Interviewer: The target is a 2OG-Fe(II) oxygenase from Actinomycetes.

Target sequence: MFGRPGEDWDRVGFTFWNYPVGSGLAWHGDAGGGRRGSYVLFLNEEWRASWGGELMVLDEEEVDTGTAELQVRESASSPVAIVPRPNRLVLLRAGTPHRINRVDPTAALVRCSLTGFAMKRPDEAGADARARFRELVGALKGASE

Starting binder sequence: MDVEEVEFGNIIVFDLENPDPYRHIRELVKEMQEAGRSEDEESRERREELEEEISEALMELLSKVVKRRERRKKN

In silico complex, binder last:
Amino acid sequence: MFGRPGEDWDRVGFTFWNYPVGSGLAWHGDAGGGRRGSYVLFLNEEWRASWGGELMVLDEEEVDTGTAELQVRESASSPVAIVPRPNRLVLLRAGTPHRINRVDPTAALVRCSLTGFAMKRPDEAGADARARFRELVGALKGASE
Amino acid sequence: MDVEEVEFGNIIVFDLENPDPYRHIRELVKEMQEAGRSEDEESRERREELEEEISEALMELLSKVVKRRERRKKN
């Protein structure tokens, strides 16, 4: 999935995400960009199961069907629901379809997480490629977890 | 660090305890939020430092989890 630290990947980027009551994120998947995998670190010190905000994951590789929404709709597999409880870390293979269910109206807290990708740094000759990669990661931060 | 692990093909879920590996990361995130409340040069410099510290803490945590998993599979 991620491979060996220091050999297959040697840096992690992160984005901090806040999801207040009523918010969520539509189904999506990330393929390409040289990513090995993604992670989600749930930061809340308390999260009741009834507060929603589950990380939904379809345990499949991304397909060439246009959208993750369609892939999930047509799959014979059921998505896995992962409660964003304290001290939980989730690793996803790159391209795995996922979403965030809406945070329930009864939630007393904002859902907080760190997300990102494990990446292999280019060697010194790859400085331009590294800058381009940072641009790609920055462009994706607003859309996914 | 105590690690509980469940795997589903393309997904791995870890629950991490004792010692609490999230405590340091949570402290850094709190500092980042405080530094984000101001736009002065000192706050901007602190946010840059915290970004690197958070990235390093995340790298350390992810490396531990991945290496621990590899040892169990090898055995």

Designer: All structures and binding effects here are computational predictions, not experimental measurements.

Interviewer: What do D15I, R26Y, I54Y and L58W do to the starting binder?

Designer: Predicted binding is greatly reduced. On the binder's second strand, I15 cannot keep aspartate's salt bridges to target R85 and R88. In its first helix, Y26 loses arginine's hydrogen bonds to the backbone of target L43 and N44. In its second helix, Y54 gains a hydrogen bond to target Y39, while W58 leaves target F14 and L114. The lost polar contacts may outweigh anything the larger rings add.

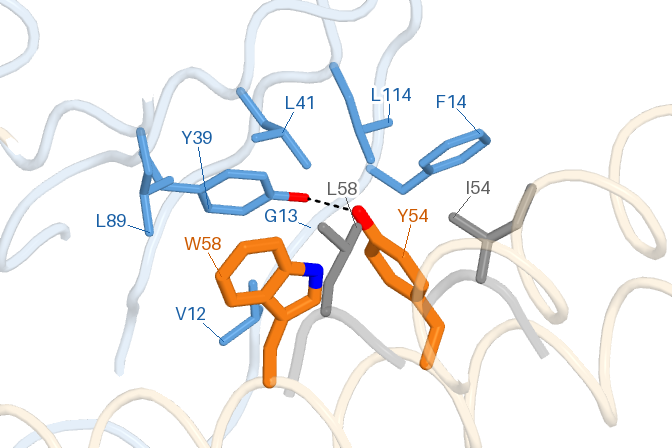
L58W and I54Y, with old side chains gray, new ones orange, and target residues including V12, F14 and Y39 blue. Only one of the repeated predictions is pictured each time, with dashes for its possible hydrogen bonds; the text counts only contacts that most of the models share.

Interviewer: What about N10R with M59F?

Designer: Predicted affinity is higher, and this variant becomes the parent sequence. In a binder loop, R10 reaches along target D59, E60 and E61, an acidic stretch that plausibly suits arginine despite target R93 nearby. It hydrogen-bonds to target T96 and the backbone of E60 and A94. Binder F59 keeps methionine's contacts with target W9, D10 and V12 and adds R11. Either substitution could account for the gain.

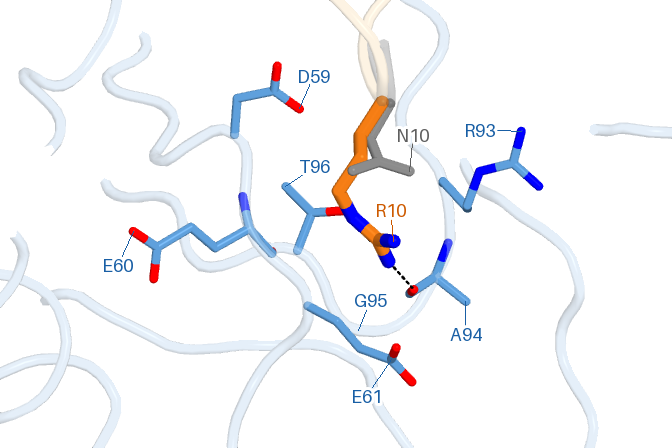
N10R beside target D59, E60, E61, R93 and T96.

Interviewer: How do L62K and V65R fare?

Designer: They are expected to hurt severely. In the parent sequence, L62 sits against target W9, V12, Y39 and L89, and neighboring V65 is also nonpolar. Burying positive charges there is probably costly, but the variant cannot be placed reliably on the target, so its contacts are unknown.

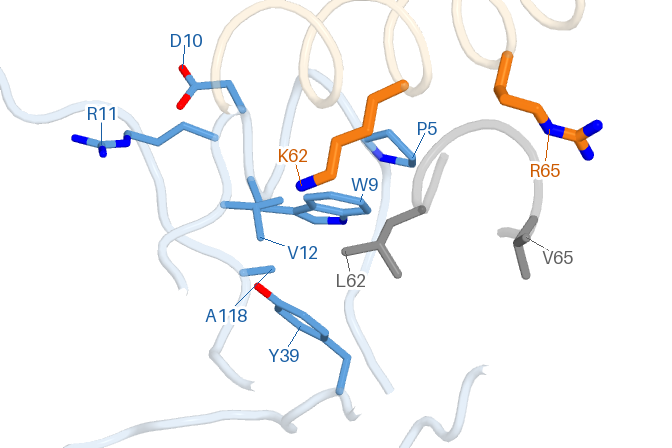
L62K and V65R laid onto the earlier design's pose, near target W9, V12 and Y39.

Interviewer: And the binder substitutions F14L, I25F, V29D and L62V?

Designer: Predicted binding is reduced. Binder L14 retains its backbone bond to target L89 but loses the ring's packing against L89 and L91. The shorter binder V62 gives up target V12 and L89, and binder D29 puts a charge beside target F16. Binder F25 rests more firmly on target L41 and L114, apparently without making up the difference.

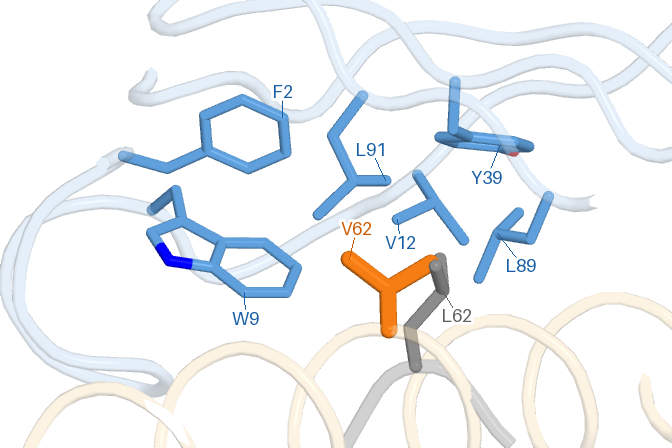
L62V among target F2, W9, V12, Y39 and L89.

Interviewer: What happens with E51D and E52L?

Designer: Predicted binding is essentially unchanged, so the parent sequence stays. Binder D51 still touches target F14 but loses a salt bridge to target R134, suggesting that bridge matters little. Binder position 52 has no lasting contact before or after.

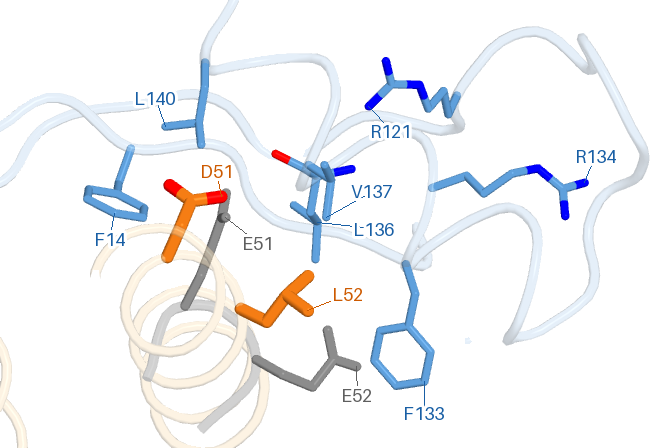
E51D and E52L with target F14, R121 and R134.

Interviewer: What about R26Y paired with Q33M?

Designer: Predicted affinity is lower. Binder Y26 hydrogen-bonds to target E45 but loses arginine's bonds to target N87 and the backbone of L43 and N44. Binder M33 touches target F16 just as glutamine does, so R26Y is the likelier cause.

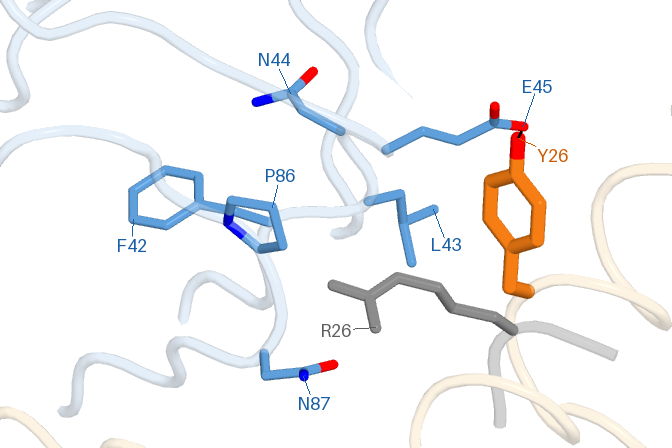
R26Y beside target L43, N44, E45 and N87.

Interviewer: How about I11V, L16F, D20A and S63K?

Designer: They leave predicted binding about the same and are not kept. Binder V11 still meets target V57 and L92, binder K63 still meets target P5, and position 20 has no stable partner either way. Binder F16 trades a hydrogen bond to target N87 for packing against N87 and L89, while keeping its backbone pairing.

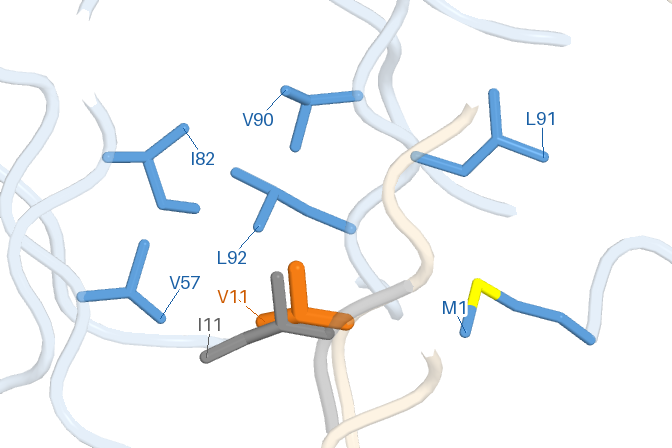
I11V near target V57, I82 and L92.

Interviewer: What comes of G9N, I12V, F14M and Y22Q in the binder?

Designer: Predicted binding is improved, and all four enter the parent sequence. Binder Q22 exchanges tyrosine's bonds to the backbone of target R88 and L89 for bonds to that of F42, N44 and N87. Its amide both donates and accepts hydrogen bonds, which may suit this site. Binder N9 adds a backbone bond to target D59, while binder V12 and M14 preserve the strand pairing with target L91 and L89. No single substitution can be credited.

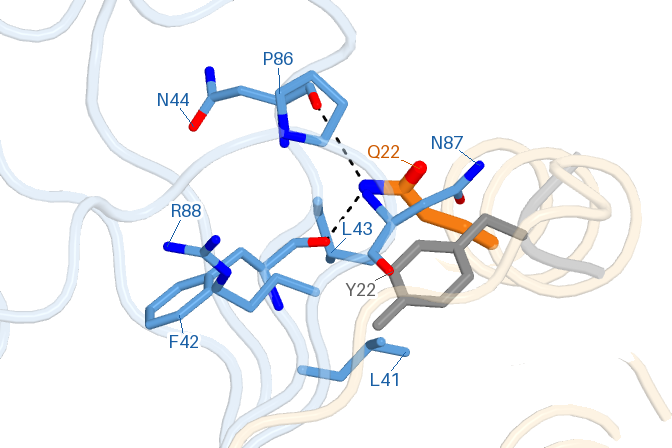
Y22Q with target F42, L43, N44 and N87.

Interviewer: What do I11H and L62I do?

Designer: The pair is expected to hurt. Binder H11 gains hydrogen bonds to target D59, but binder I62 swaps target V12 for L91, and binder M14 loses its packing against target L89 and L91. Isoleucine branches closer to the backbone than leucine and may fit this patch less well.

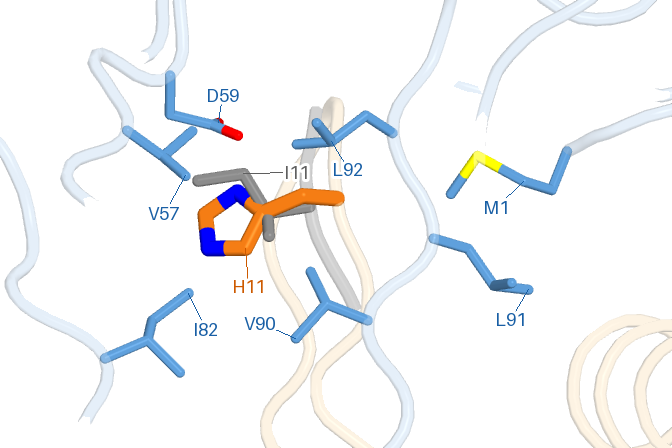
I11H near target V57, D59 and L92.

Interviewer: And N9P, L16V, R26M and K67E?

Designer: Predicted affinity is much lower. Binder M26 touches target L43 but no longer bonds to its backbone or contacts target E45. Binder P9, lacking an amide hydrogen, loses the bond to target D59 and bonds to R93 instead. Binder V16 and E67 keep the existing contacts, which points tentatively to positions 9 and 26.

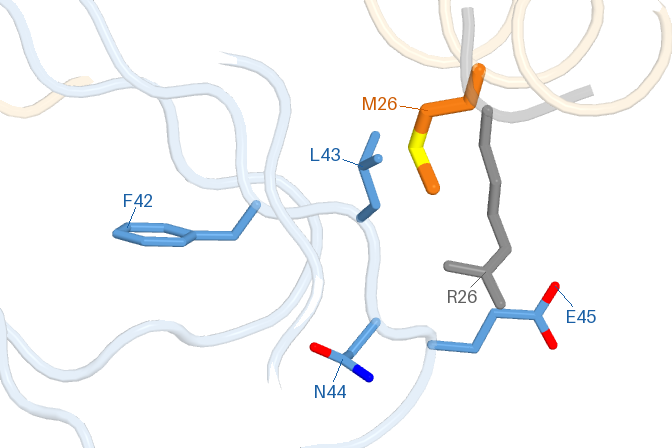
R26M beside target F42, L43, N44 and E45.

Interviewer: How does the binder respond to F8I, R10V, V12A and I54Q?

Designer: Predicted binding is sharply reduced. Binder V10 keeps its backbone bonds but loses arginine's hydrogen bonds to target E60, A94 and T96. Binder I8 shifts from target V80 to D59. Binder A12 still pairs with target L91 and binder Q54 still touches target F14, though both offer less nonpolar surface. Several losses probably add up.

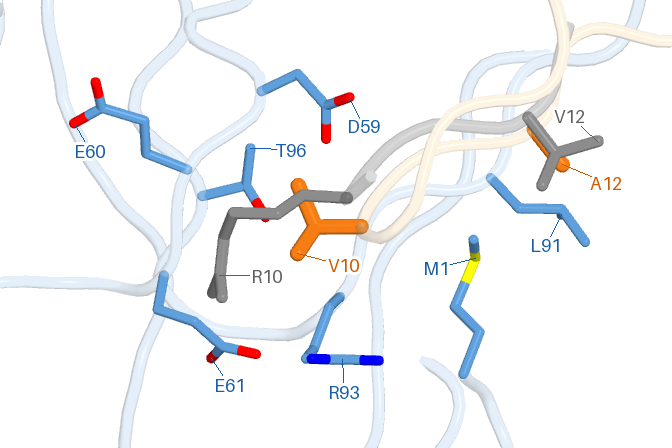
Binder R10V and V12A with target D59, E60, L91, R93 and T96.

Interviewer: What about binder V12F, Q22V, L58F and F59Y?

Designer: This variant has lower predicted affinity. Binder V22 cannot make glutamine's hydrogen bonds and only grazes the target. Binder F58 trades target Y39 for L41. New contacts, including binder F12 against target L91 and a bond from binder Y59 to the backbone of target G6, seem not to compensate.

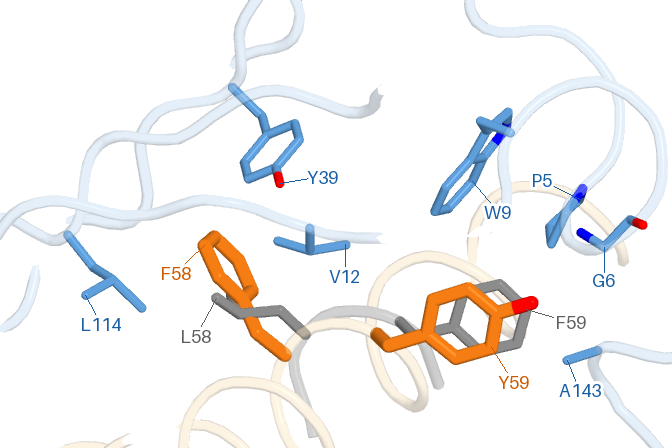
L58F and F59Y near target G6, W9, V12 and Y39.

Interviewer: What is the effect of I11L with V29I?

Designer: They are expected to hurt a great deal. Binder L11 still touches target V57 and D59, while binder I29 keeps target L114 but loses F16. Elsewhere, binder Q33 also leaves target F16, and binder M14 loses its packing against target L89 and L91. Small shape changes may spread across the interface, though the contacts hardly explain so large an effect.

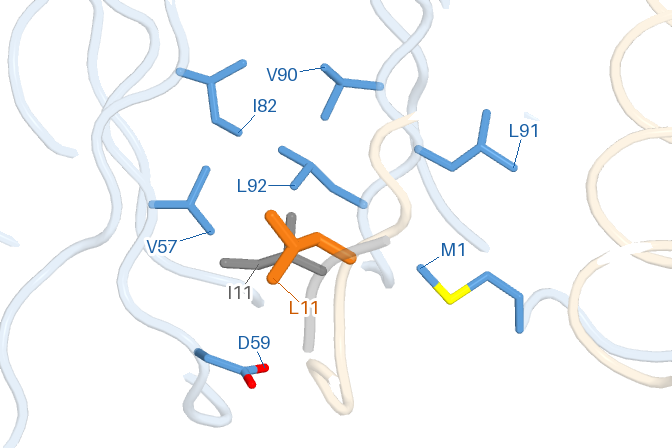
I11L among target V57, D59, I82 and L92.

Interviewer: And Q22Y, R26L, V29P and K67H?

Designer: Predicted affinity is far lower. Binder Y22 loses glutamine's hydrogen bonds without recovering the starting tyrosine's contacts. Binder L26 loses the bond to target L43, and binder H67 leaves target P5. Proline at binder position 29 still touches target F16 but may distort the first helix.

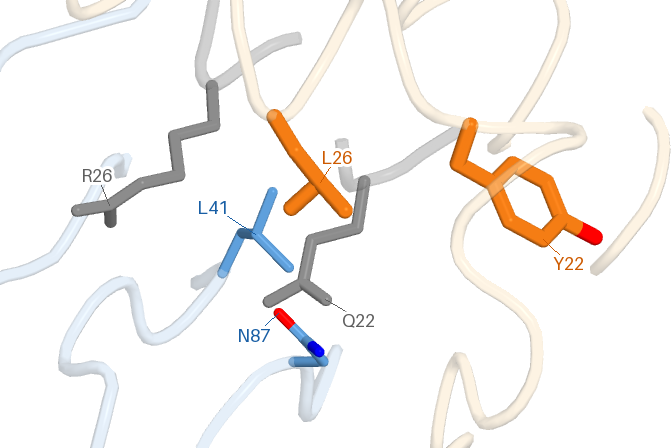
Q22Y and R26L near target L41 and N87, with the old binder laid onto the new pose.

Interviewer: How do I11L, R23M, E52R and L61I fare?

Designer: Predicted binding is strongly reduced. Binder I61 leaves target L41 and only brushes L89, while binder positions 23 and 52 have no persistent contacts before or after. Binder L11 keeps its partners, yet binder M14 again loses its packing. That makes I11L a suspect, although it never appears alone.

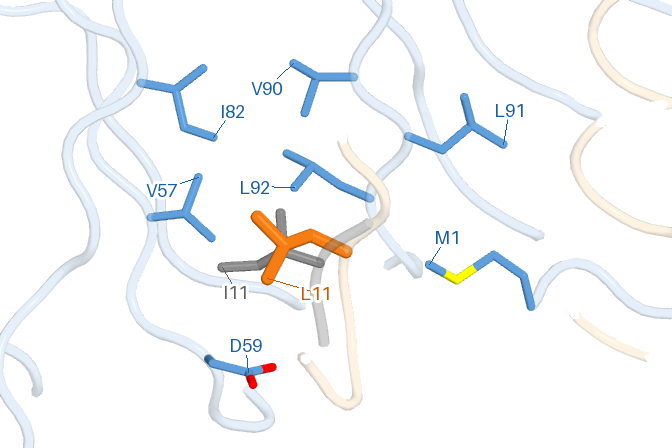
I11L with target M1, V57, D59 and L91.

Interviewer: What about I11H with S55K?

Designer: Predicted binding is roughly unchanged, and the parent sequence stays. Binder H11 adds hydrogen bonds to target D59 and packing against V80 and L92. Binder K55 loses serine's bond to the backbone of target V12 and touches target F14 instead. These effects may cancel, or histidine may simply be tolerated, which would implicate L62I in the earlier pair.

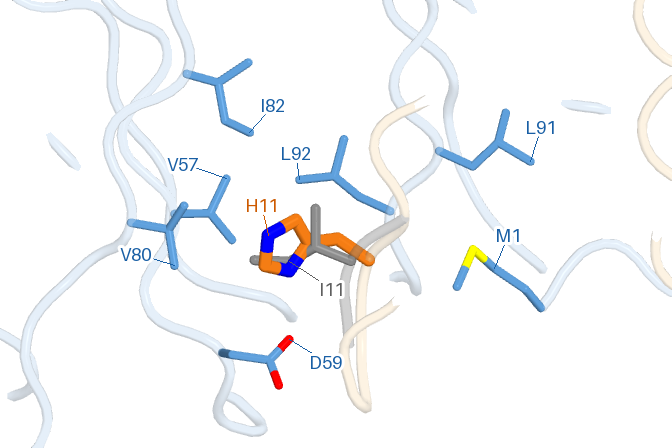
I11H beside target V57, D59, V80 and L92.

Interviewer: Which design is best overall?

Designer: The one carrying G9N, N10R, I12V, F14M, Y22Q and M59F, whose predicted affinity is higher than the starting binder's and whose interface is modelled with confidence.

Final sequence: MDVEEVEFNRIVVMDLENPDPQRHIRELVKEMQEAGRSEDEESRERREELEEEISEALFELLSKVVKRRERRKKN

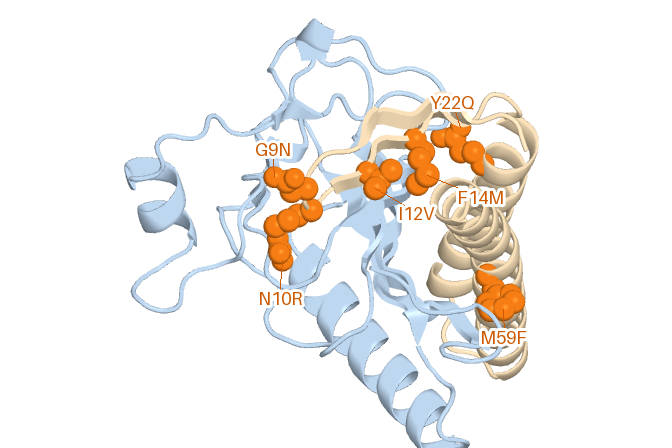
The final complex, with the target pale blue, the binder pale orange and side chains that differ from the start as orange spheres.

Interviewer: What does this target want from a binder?

Designer: The predictions favor a binder strand whose positions 12, 14 and 16 pair with the backbone of target L91, L89 and N87, with a nonpolar side chain packed at 14. Around it they favor polar anchors: arginine at binder position 10 beside the target's acidic loop, aspartate at 15 facing target R85 and R88, and glutamine at 22 and arginine at 26 bonding to the target backbone around L43.

On the binder's helices, they favor closely fitting nonpolar residues: V29 against target F16, I54 and L58 against target F14, and F59 and L62 against target W9 and V12. Binder positions 20, 51, 52 and 63 appear more tolerant.

Because substitutions come in groups, each preference is an inference. Still, the predictions disfavor variants that replace binder R26, put charges at 29, 62 or 65, add an aromatic ring at 54 or 58, or make even the seemingly mild substitutions I11L, V29I and L62I.